Side-chain edits in a minibinder against Avh241

The target was the RxLR effector protein Avh241 from Phytophthora sojae.

Target sequence: LSDNAVASTLAVARSEIGAPSAVYSERLLRSEPQDEDTFEDRAFGLNWLRLRWLRLGAAKAKTTDVISARESKWIEAWANKNLSPNYVYKQLGLAKQGDKAMQSQNYRIFEAYTERLFAKDQALYTKWLDAKMTPEDVYKALKLDKLLGAKAANSPDFRRYEVYMFKWHELN

Starting binder sequence: SKEERKKKLQKFQKDLLEFYKFFLGPEALKEIEKFNKIIEENHDKLSDKEIIALQQTRFYMVLSEHPDPNKEKKQ

Co-folded model of the target and the binder:
Amino acid sequence: LSDNAVASTLAVARSEIGAPSAVYSERLLRSEPQDEDTFEDRAFGLNWLRLRWLRLGAAKAKTTDVISARESKWIEAWANKNLSPNYVYKQLGLAKQGDKAMQSQNYRIFEAYTERLFAKDQALYTKWLDAKMTPEDVYKALKLDKLLGAKAANSPDFRRYEVYMFKWHELN
Amino acid sequence: SKEERKKKLQKFQKDLLEFYKFFLGPEALKEIEKFNKIIEENHDKLSDKEIIALQQTRFYMVLSEHPDPNKEKKQ
Repeated sequence: LSDNAVASTLAVARSEIGAPSAVYSERLLRSEPQDEDTFEDRAFGLNWLRLRWLRLGAAKAKTTDVISARESKWIEAWANKNLSPNYVYKQLGLAKQGDKAMQSQNYRIFEAYTERLFAKDQALYTKWLDAKMTPEDVYKALKLDKLLGAKAANSPDFRRYEVYMFKWHELN
Repeated sequence: SKEERKKKLQKFQKDLLEFYKFFLGPEALKEIEKFNKIIEENHDKLSDKEIIALQQTRFYMVLSEHPDPNKEKKQ
């Protein structure tokens, strides 16, 4: 699929859920009182993790919450273009939903996408582990050390570095 | 064992946090530390895939809320 076709499938996915118009002004309220007020820290962190737990519990109870054939084609096209999870998360309208992102139907699509990327990269992680590469070796091999800030974080290879660091610590 | 897994998770979180210091200011780092503590405290209820997904999603949310001034493009 072309880049335009891939972008169109992301827009269709977001529109099917009726994605909310995120309000950017909420960030001003959060950033200013963050230093002196623990309420936002508790609500933001605990609510987000609690929402993920509710979704995880609900997902276990709803093991039949499947990705449609159309949605599966979208996920495969995005994975073939190696779109970053951050980009997909934003295009699915999830970044603007805060605590309620896990309740969106598009969240299940995002989860399936991250699982697809994880599955596609297993041979790469195994190759690096067999070669005894450290996380720093992988970071340099992916040339992430040559990118600045958000560009490094939004690279498809940054997610690979993070997954590899996790796997490396599991074994070491 | 659950205790060994917790220790490995702590090492992972520590190393990743040290790495994030090159991208993020202290306010953003505090948000990640608080989230990491919640994951650590509940790690026995989370699969490896769930921990990775939560860590990555939290990092992306924090990054979008604390944008790099050198950010050039949206896509």

However plausible they seem, all structures and binding effects described here were computed, not measured.

1. The starting binder served as the initial reference, and the first edit was E to M at position 50, in helix 3. The glutamate had only grazed target L56. Predicted binding was essentially unchanged, and the edit was not kept. In a shifted pose, the methionine lay against target Y107, F110 and E111, while binder K8 and Y60 lost contact with target H169 and P85, respectively. The gains and losses may have cancelled.

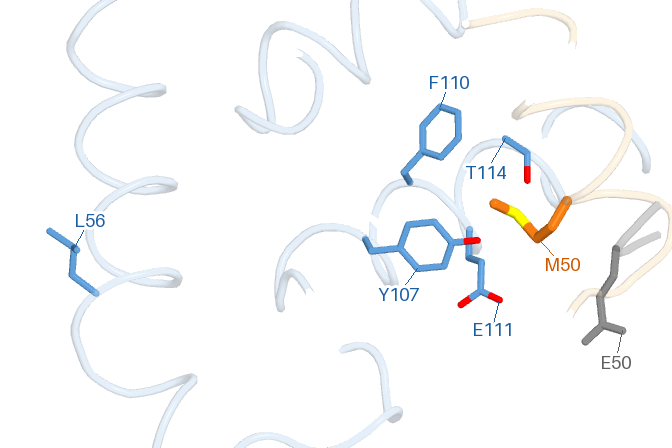
E to M at position 50, with the old side chain in gray, the new one in orange, and target residues including Y107, F110 and E111 in blue. Each close-up shows one of several predicted models, with close polar atoms joined by dashes; a bond that most other predictions lack is treated as absent in the text.

2. This design combined K to Q at position 8 with E to W at position 31. In helix 1, K8 had rested on target H169 and E170 and hydrogen-bonded to the E170 backbone; in helix 2, E31 had brushed target F44. Computed binding went down sharply, and both edits were dropped. The binder could not be placed reliably, so contacts could not show which edit was responsible.

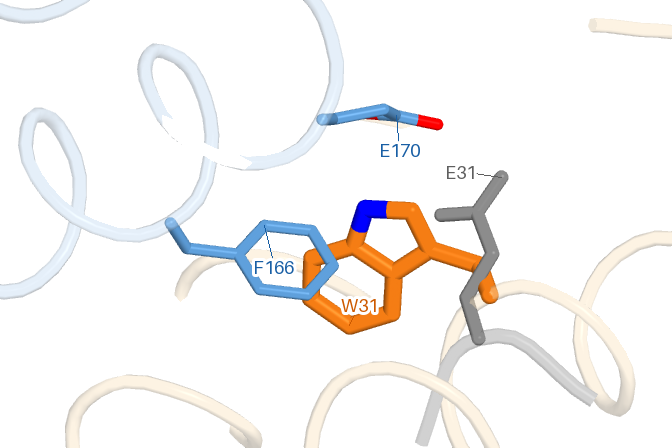
E to W at position 31, with the old binder overlaid on the new pose and target F166 and E170 drawn.

3. The edit K to Q at position 8 was made alone, replacing the lysine that met target H169 and E170. The design ranked far lower than the reference and was discarded. Again no dependable pose emerged. Glutamine can form hydrogen bonds but is shorter and uncharged, so lysine's reach and its attraction to the acidic target E170 probably mattered.

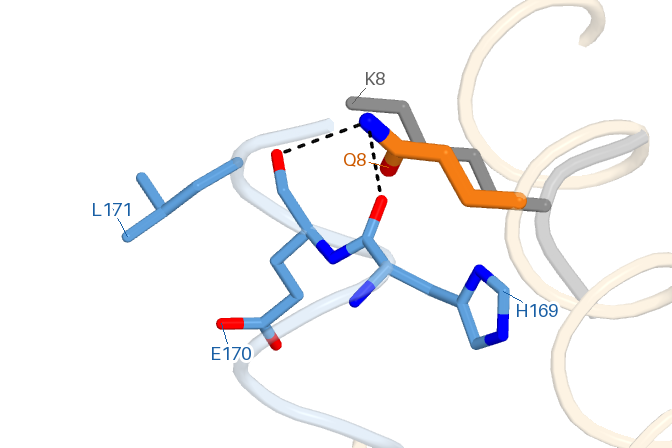
K to Q at position 8, with target H169, E170 and L171.

4. Two edits came together: F to Y at position 35, in helix 2, and R to I at position 58, in helix 3. Both old residues had leaned on target W48. Predicted binding was greatly improved, and this design became the reference. The tyrosine met target L49, while the isoleucine had no consistent partner. As the binder moved, its I38 reached target W53, its E50 reached target K60, and its T57 hydrogen-bonded to target Y107. This reseating may explain the gain, which cannot be assigned to either edit alone.

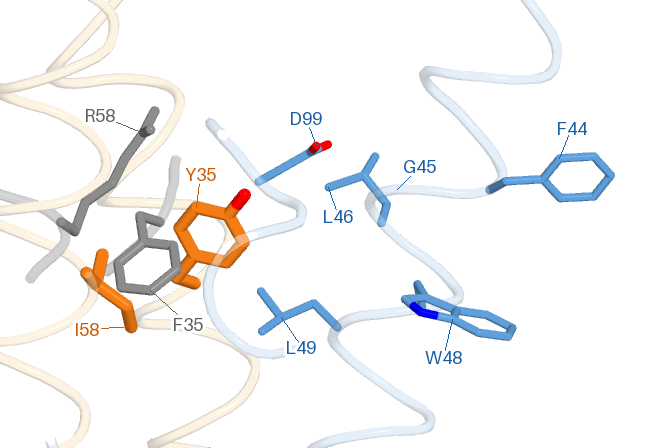
F to Y at position 35 and R to I at position 58, with target residues including W48 and L49.

5. In helix 3, A to L at position 53 enlarged a residue that had scarcely reached target T114. The edit was predicted to stabilize the complex and was carried forward. Leucine contacted target Y107, F110, E111 and T114; binder K49 also gained a salt bridge to target E115, and binder Q56 met target R159. The larger nonpolar side chain probably filled space that alanine had left open beside the aromatic rings.

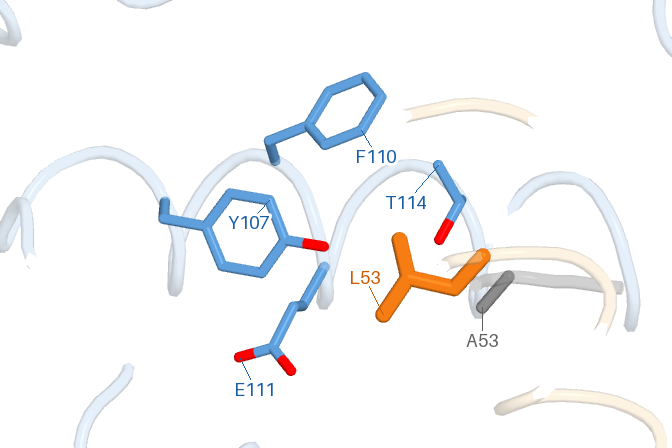
A to L at position 53, with target Y107, F110, E111 and T114.

6. The edit K to R at position 49 altered the helix 3 lysine that paired with target E115 and lay against target F118. The design ranked about level with the reference, so lysine stayed. Arginine preserved both interactions despite a shift in pose, suggesting that either long, positive side chain suited this site.

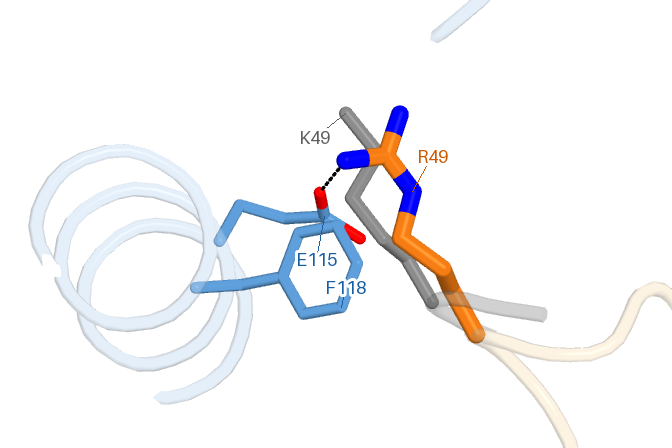
K to R at position 49, with target E115 and F118.

7. In the loop before helix 3, L to F at position 46 replaced a residue with no regular target contact. Computed binding hardly moved, and the reference stood. Phenylalanine reached target L49 and W53, but the pose changed, separating binder L53 from target T114 and binder Q56 from target R159. The ring seemed to trade existing contacts for new ones.

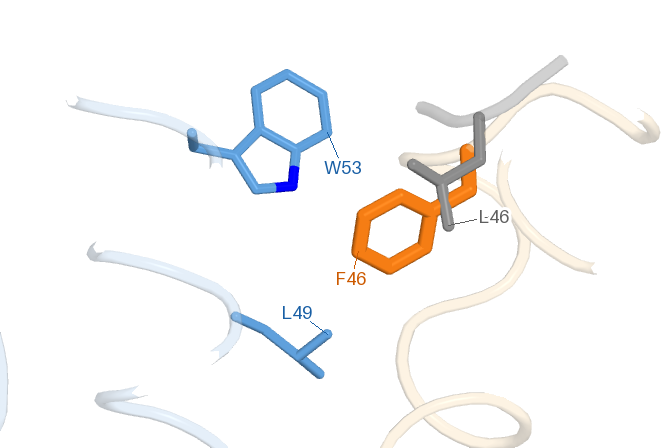
L to F at position 46, with target L49 and W53.

8. The same unengaged loop residue received another edit, L to M at position 46. Predicted binding remained about the same, and leucine was retained. The flexible methionine touched target F44 and target L46 in an altered pose, while binder F19 left target F158 and binder I52 left target V163. Here too, losses elsewhere may have offset the added packing.

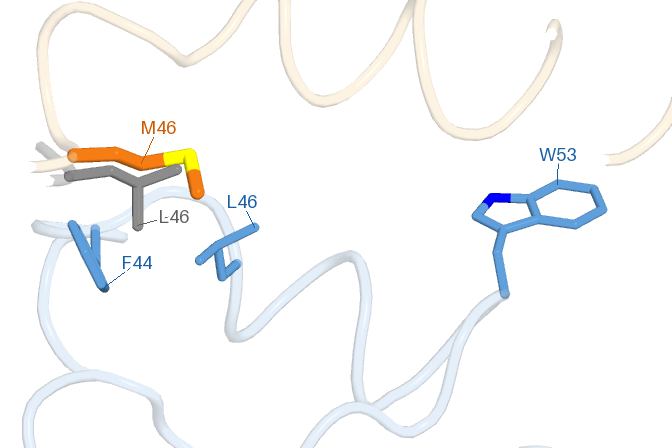
L to M at position 46, with the target's F44, L46 and W53.

9. At the end of helix 2, K to M at position 45 removed a charge that had no lasting partner on the target. The ranking was much as before, and the edit was set aside. Methionine lay against target W48 and R55, and its backbone hydrogen-bonded to the latter. Binder I51 and L53, however, lost touch with target F166 and T114, respectively, which may have balanced the gain.

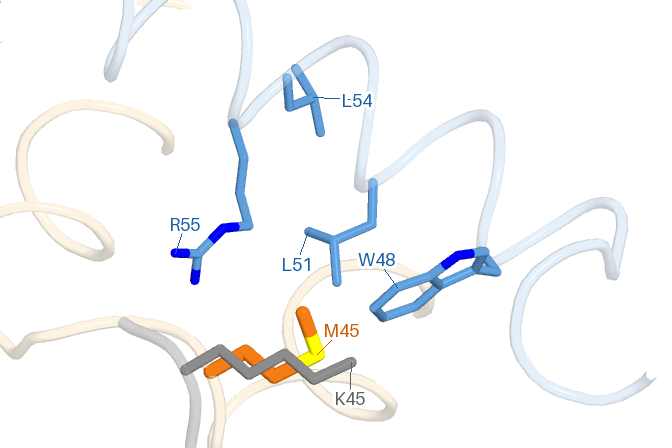
K to M at position 45, with target residues including W48 and R55.

10. The edit Y to I at position 35 changed a helix 2 residue that, in the current reference, only skimmed target W53 and D99. Computed binding held steady, so tyrosine remained. Isoleucine settled against target L46 and L49, while binder S64 lost its hydrogen bond to the backbone of target A95. An aromatic ring was apparently not essential at this position.

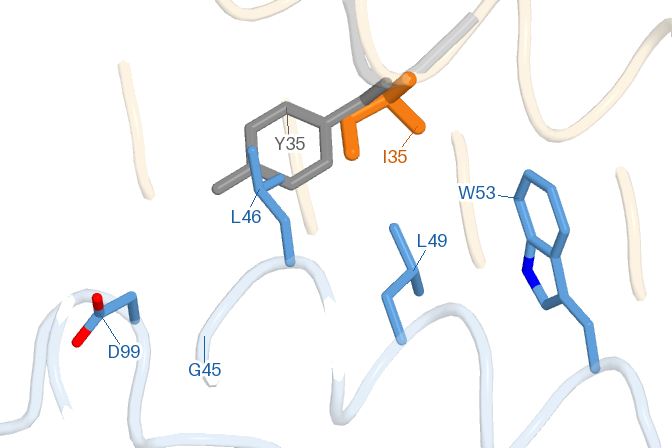
Y to I at position 35, with target residues including L46, L49, W53 and D99.

11. In helix 3, Q to L at position 56 replaced a glutamine that lay along target R159 and hydrogen-bonded to target E162. The edit was predicted to destabilize the complex severely and was rejected. The resulting pose was too uncertain to interpret. Leucine's side chain cannot form hydrogen bonds, so it may have been a poor neighbor for these charged target residues.

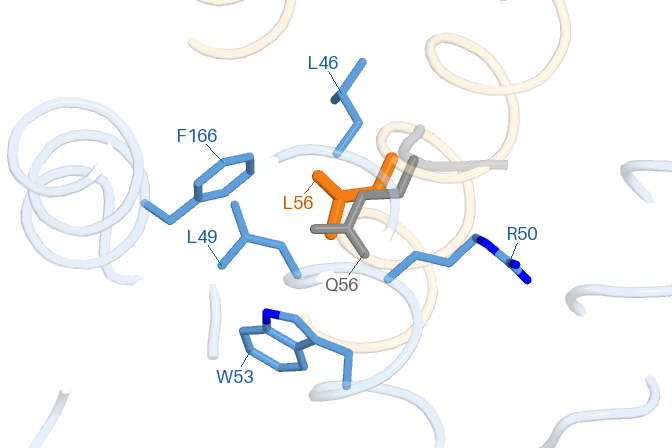
Q to L at position 56, with the old binder overlaid on the new pose and target L46, L49, R50, W53 and F166 drawn.

12. This design paired L to P at position 9 with K to Y at position 49. L9, in helix 1, had lightly touched target F166, and K49 had contacted target F118 and formed the salt bridge to target E115. Predicted binding was greatly reduced, and neither edit was kept. No trustworthy pose was obtained. Proline tends to break helices and tyrosine lacks the charge for a salt bridge, so either or both could have been responsible.

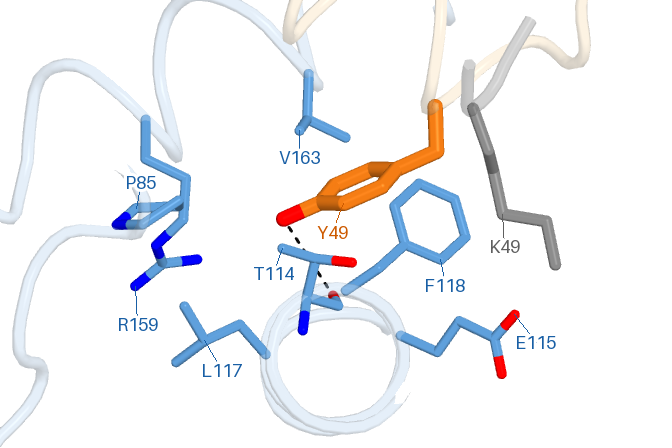
K to Y at position 49, with target residues including E115 and F118.

13. In helix 1, D to L at position 15 replaced an aspartate that touched target M165 and hydrogen-bonded to target H169. The design ranked far lower, and aspartate stayed. Leucine reached the same residues without the hydrogen bond. The binder also moved, taking its F19 off target Y161 and its L53 off target F110. The directional bond probably helped to position the helix in a way that nonpolar contact could not.

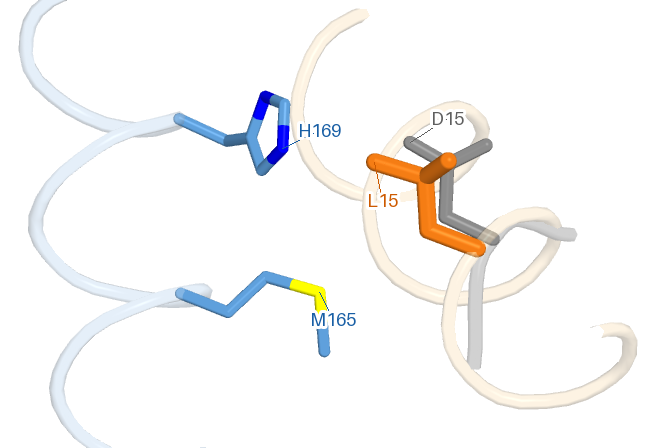
D to L at position 15, with target M165 and H169.

14. Farther along helix 1, the edit was Y to K at position 20. Tyrosine had rested on target F158 and hydrogen-bonded to target E162. Computed binding went up, making this design the reference. Lysine kept the contact with target F158 and formed a salt bridge to target E162. Its hydrocarbon stem apparently supplied enough packing, while its charged tip better complemented the glutamate.

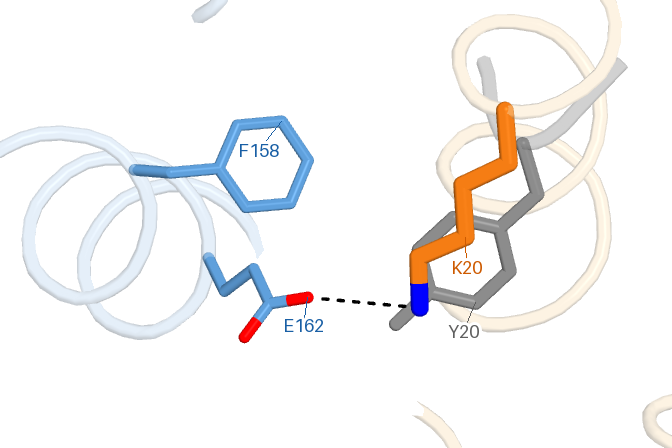
Y to K at position 20, with target F158 and E162.

15. The edits F to Q at position 19 and L to Y at position 53 were made together. F19, in helix 1, had contacted target Y161 and M165; L53 had covered target Y107, F110, E111 and T114. The pair was predicted to diminish binding and was dropped. Glutamine hydrogen-bonded to target Y139, and tyrosine to target R52 and Y107, but the pose shifted and binder L54, Q56 and T57 lost contacts. The new polar bonds may not have repaid the disturbed packing, though neither edit was tested alone.

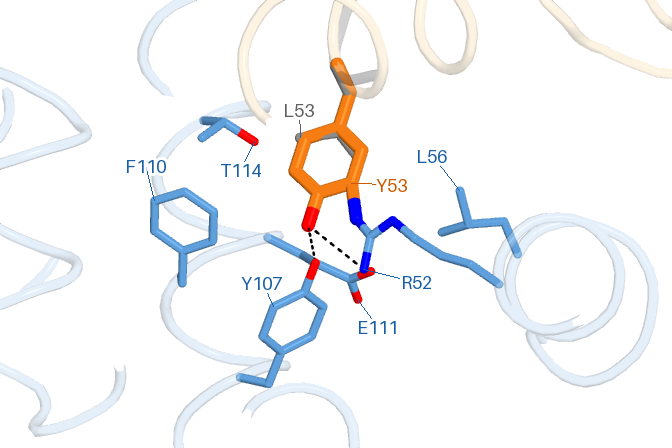
L to Y at position 53, with target residues including R52, Y107 and F110.

16. The edit F to K at position 22 changed a helix 1 residue that made no persistent target contact. The design ranked slightly higher and became the reference. Lysine did not engage the target either, although binder Q55 gained a hydrogen bond to target E162. No direct contact explained the small gain; a charged residue may simply have suited a position likely to face solvent.

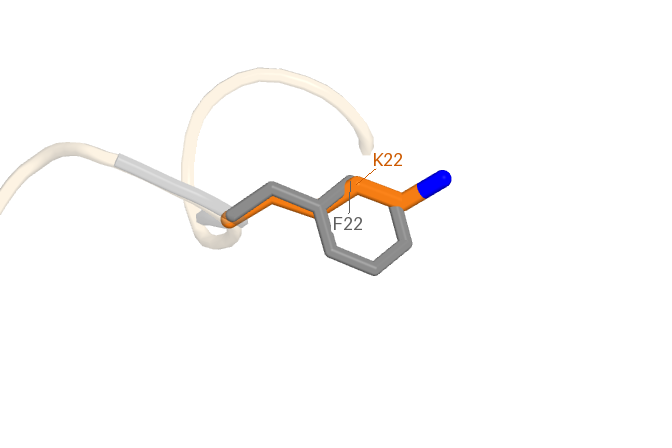
F to K at position 22, with no target residue near enough to draw.

17. The edit K to D at position 49 reversed the charge of the residue that paired with target E115 and rested on target F118. Computed binding went down steeply, and lysine was retained. Aspartate still touched target F118 but formed its salt bridge with target K167. In the changed pose, binder K8 lost its hold on target H169 and E170. Repulsion from target E115 plausibly displaced the binder, consistent with the earlier tolerance of arginine.

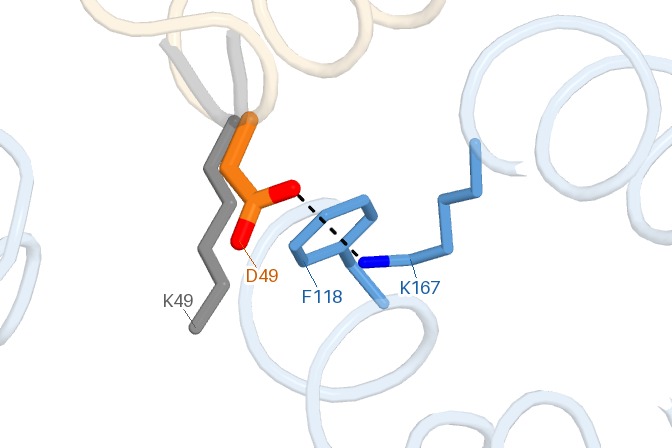
K to D at position 49, with the old binder overlaid on the new pose and target F118 and K167 drawn.

18. This design joined K to Q at position 8 with Y to I at position 60. K8 had engaged target H169 and E170, and Y60, in helix 3, had lain against target P85, N86, Y89 and F110. Predicted binding was probably reduced, and the reference was kept. Both new residues preserved those contacts, including the hydrogen bond to the backbone of target E170, but binder F19, F23 and Q55 lost interactions elsewhere. Local contacts thus did not explain the result. The edit at position 8 had been unfavorable alone in an earlier background, but its share here was unresolved.

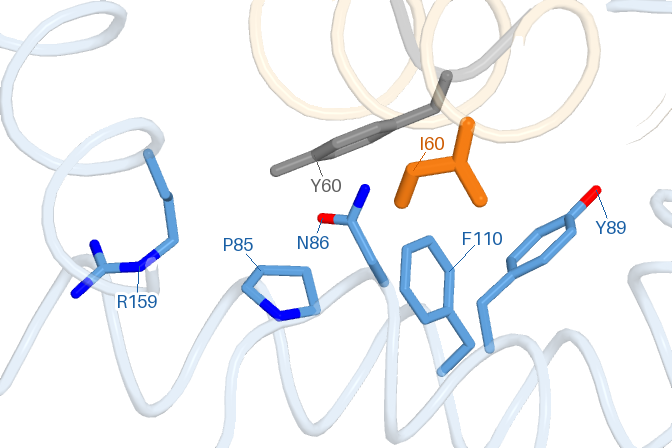
Y to I at position 60, with target residues including P85, N86, Y89 and F110.

The best design overall was design 16, which ranked far higher than the start. It carried Y to K at position 20, F to K at position 22, F to Y at position 35, A to L at position 53, and R to I at position 58.

Final binder sequence: SKEERKKKLQKFQKDLLEFKKKFLGPEALKEIEKYNKIIEENHDKLSDKEIILLQQTIFYMVLSEHPDPNKEKKQ

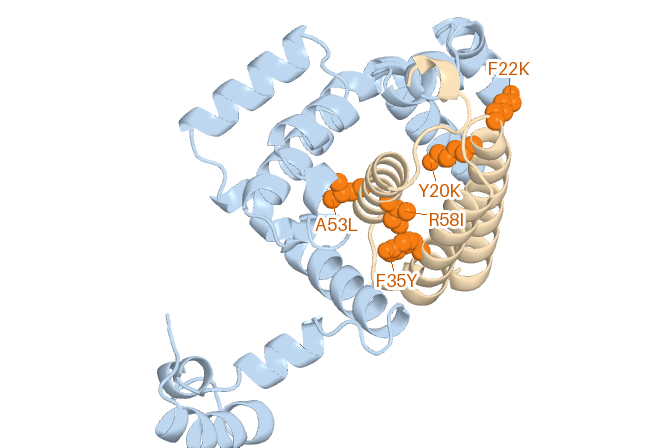
The whole final complex, with the target in pale blue, the binder in pale orange, and side chains that differ from the start as orange spheres.

The predictions favored an interface carried by binder helices 1 and 3. On helix 1, nonpolar F12, L16 and F19 covered the target surface around F158, Y161, M165 and F166. Matched polar residues accompanied them: lysine at position 8 beside target E170, aspartate at 15 bonded to target H169, and lysine at 20 paired with target E162. On helix 3, the predictions favored lysine or arginine at 49 for target E115, leucine over alanine at 53 for target Y107 and F110, and polar glutamine at 56 near target R159 and E162. Binder I52, T57, F59 and Y60 supplied further packing. The edits at 35 and 58 were favorable as a pair, although isoleucine later served about as well at 35.

The changes to avoid, by these predictions, were removing the charge at binder position 8, reversing it at 49, and replacing the polar residues at 15 or 56 with leucine. Extra nonpolar contacts from positions 45, 46 and 50 came with losses elsewhere and brought no net gain in computed binding.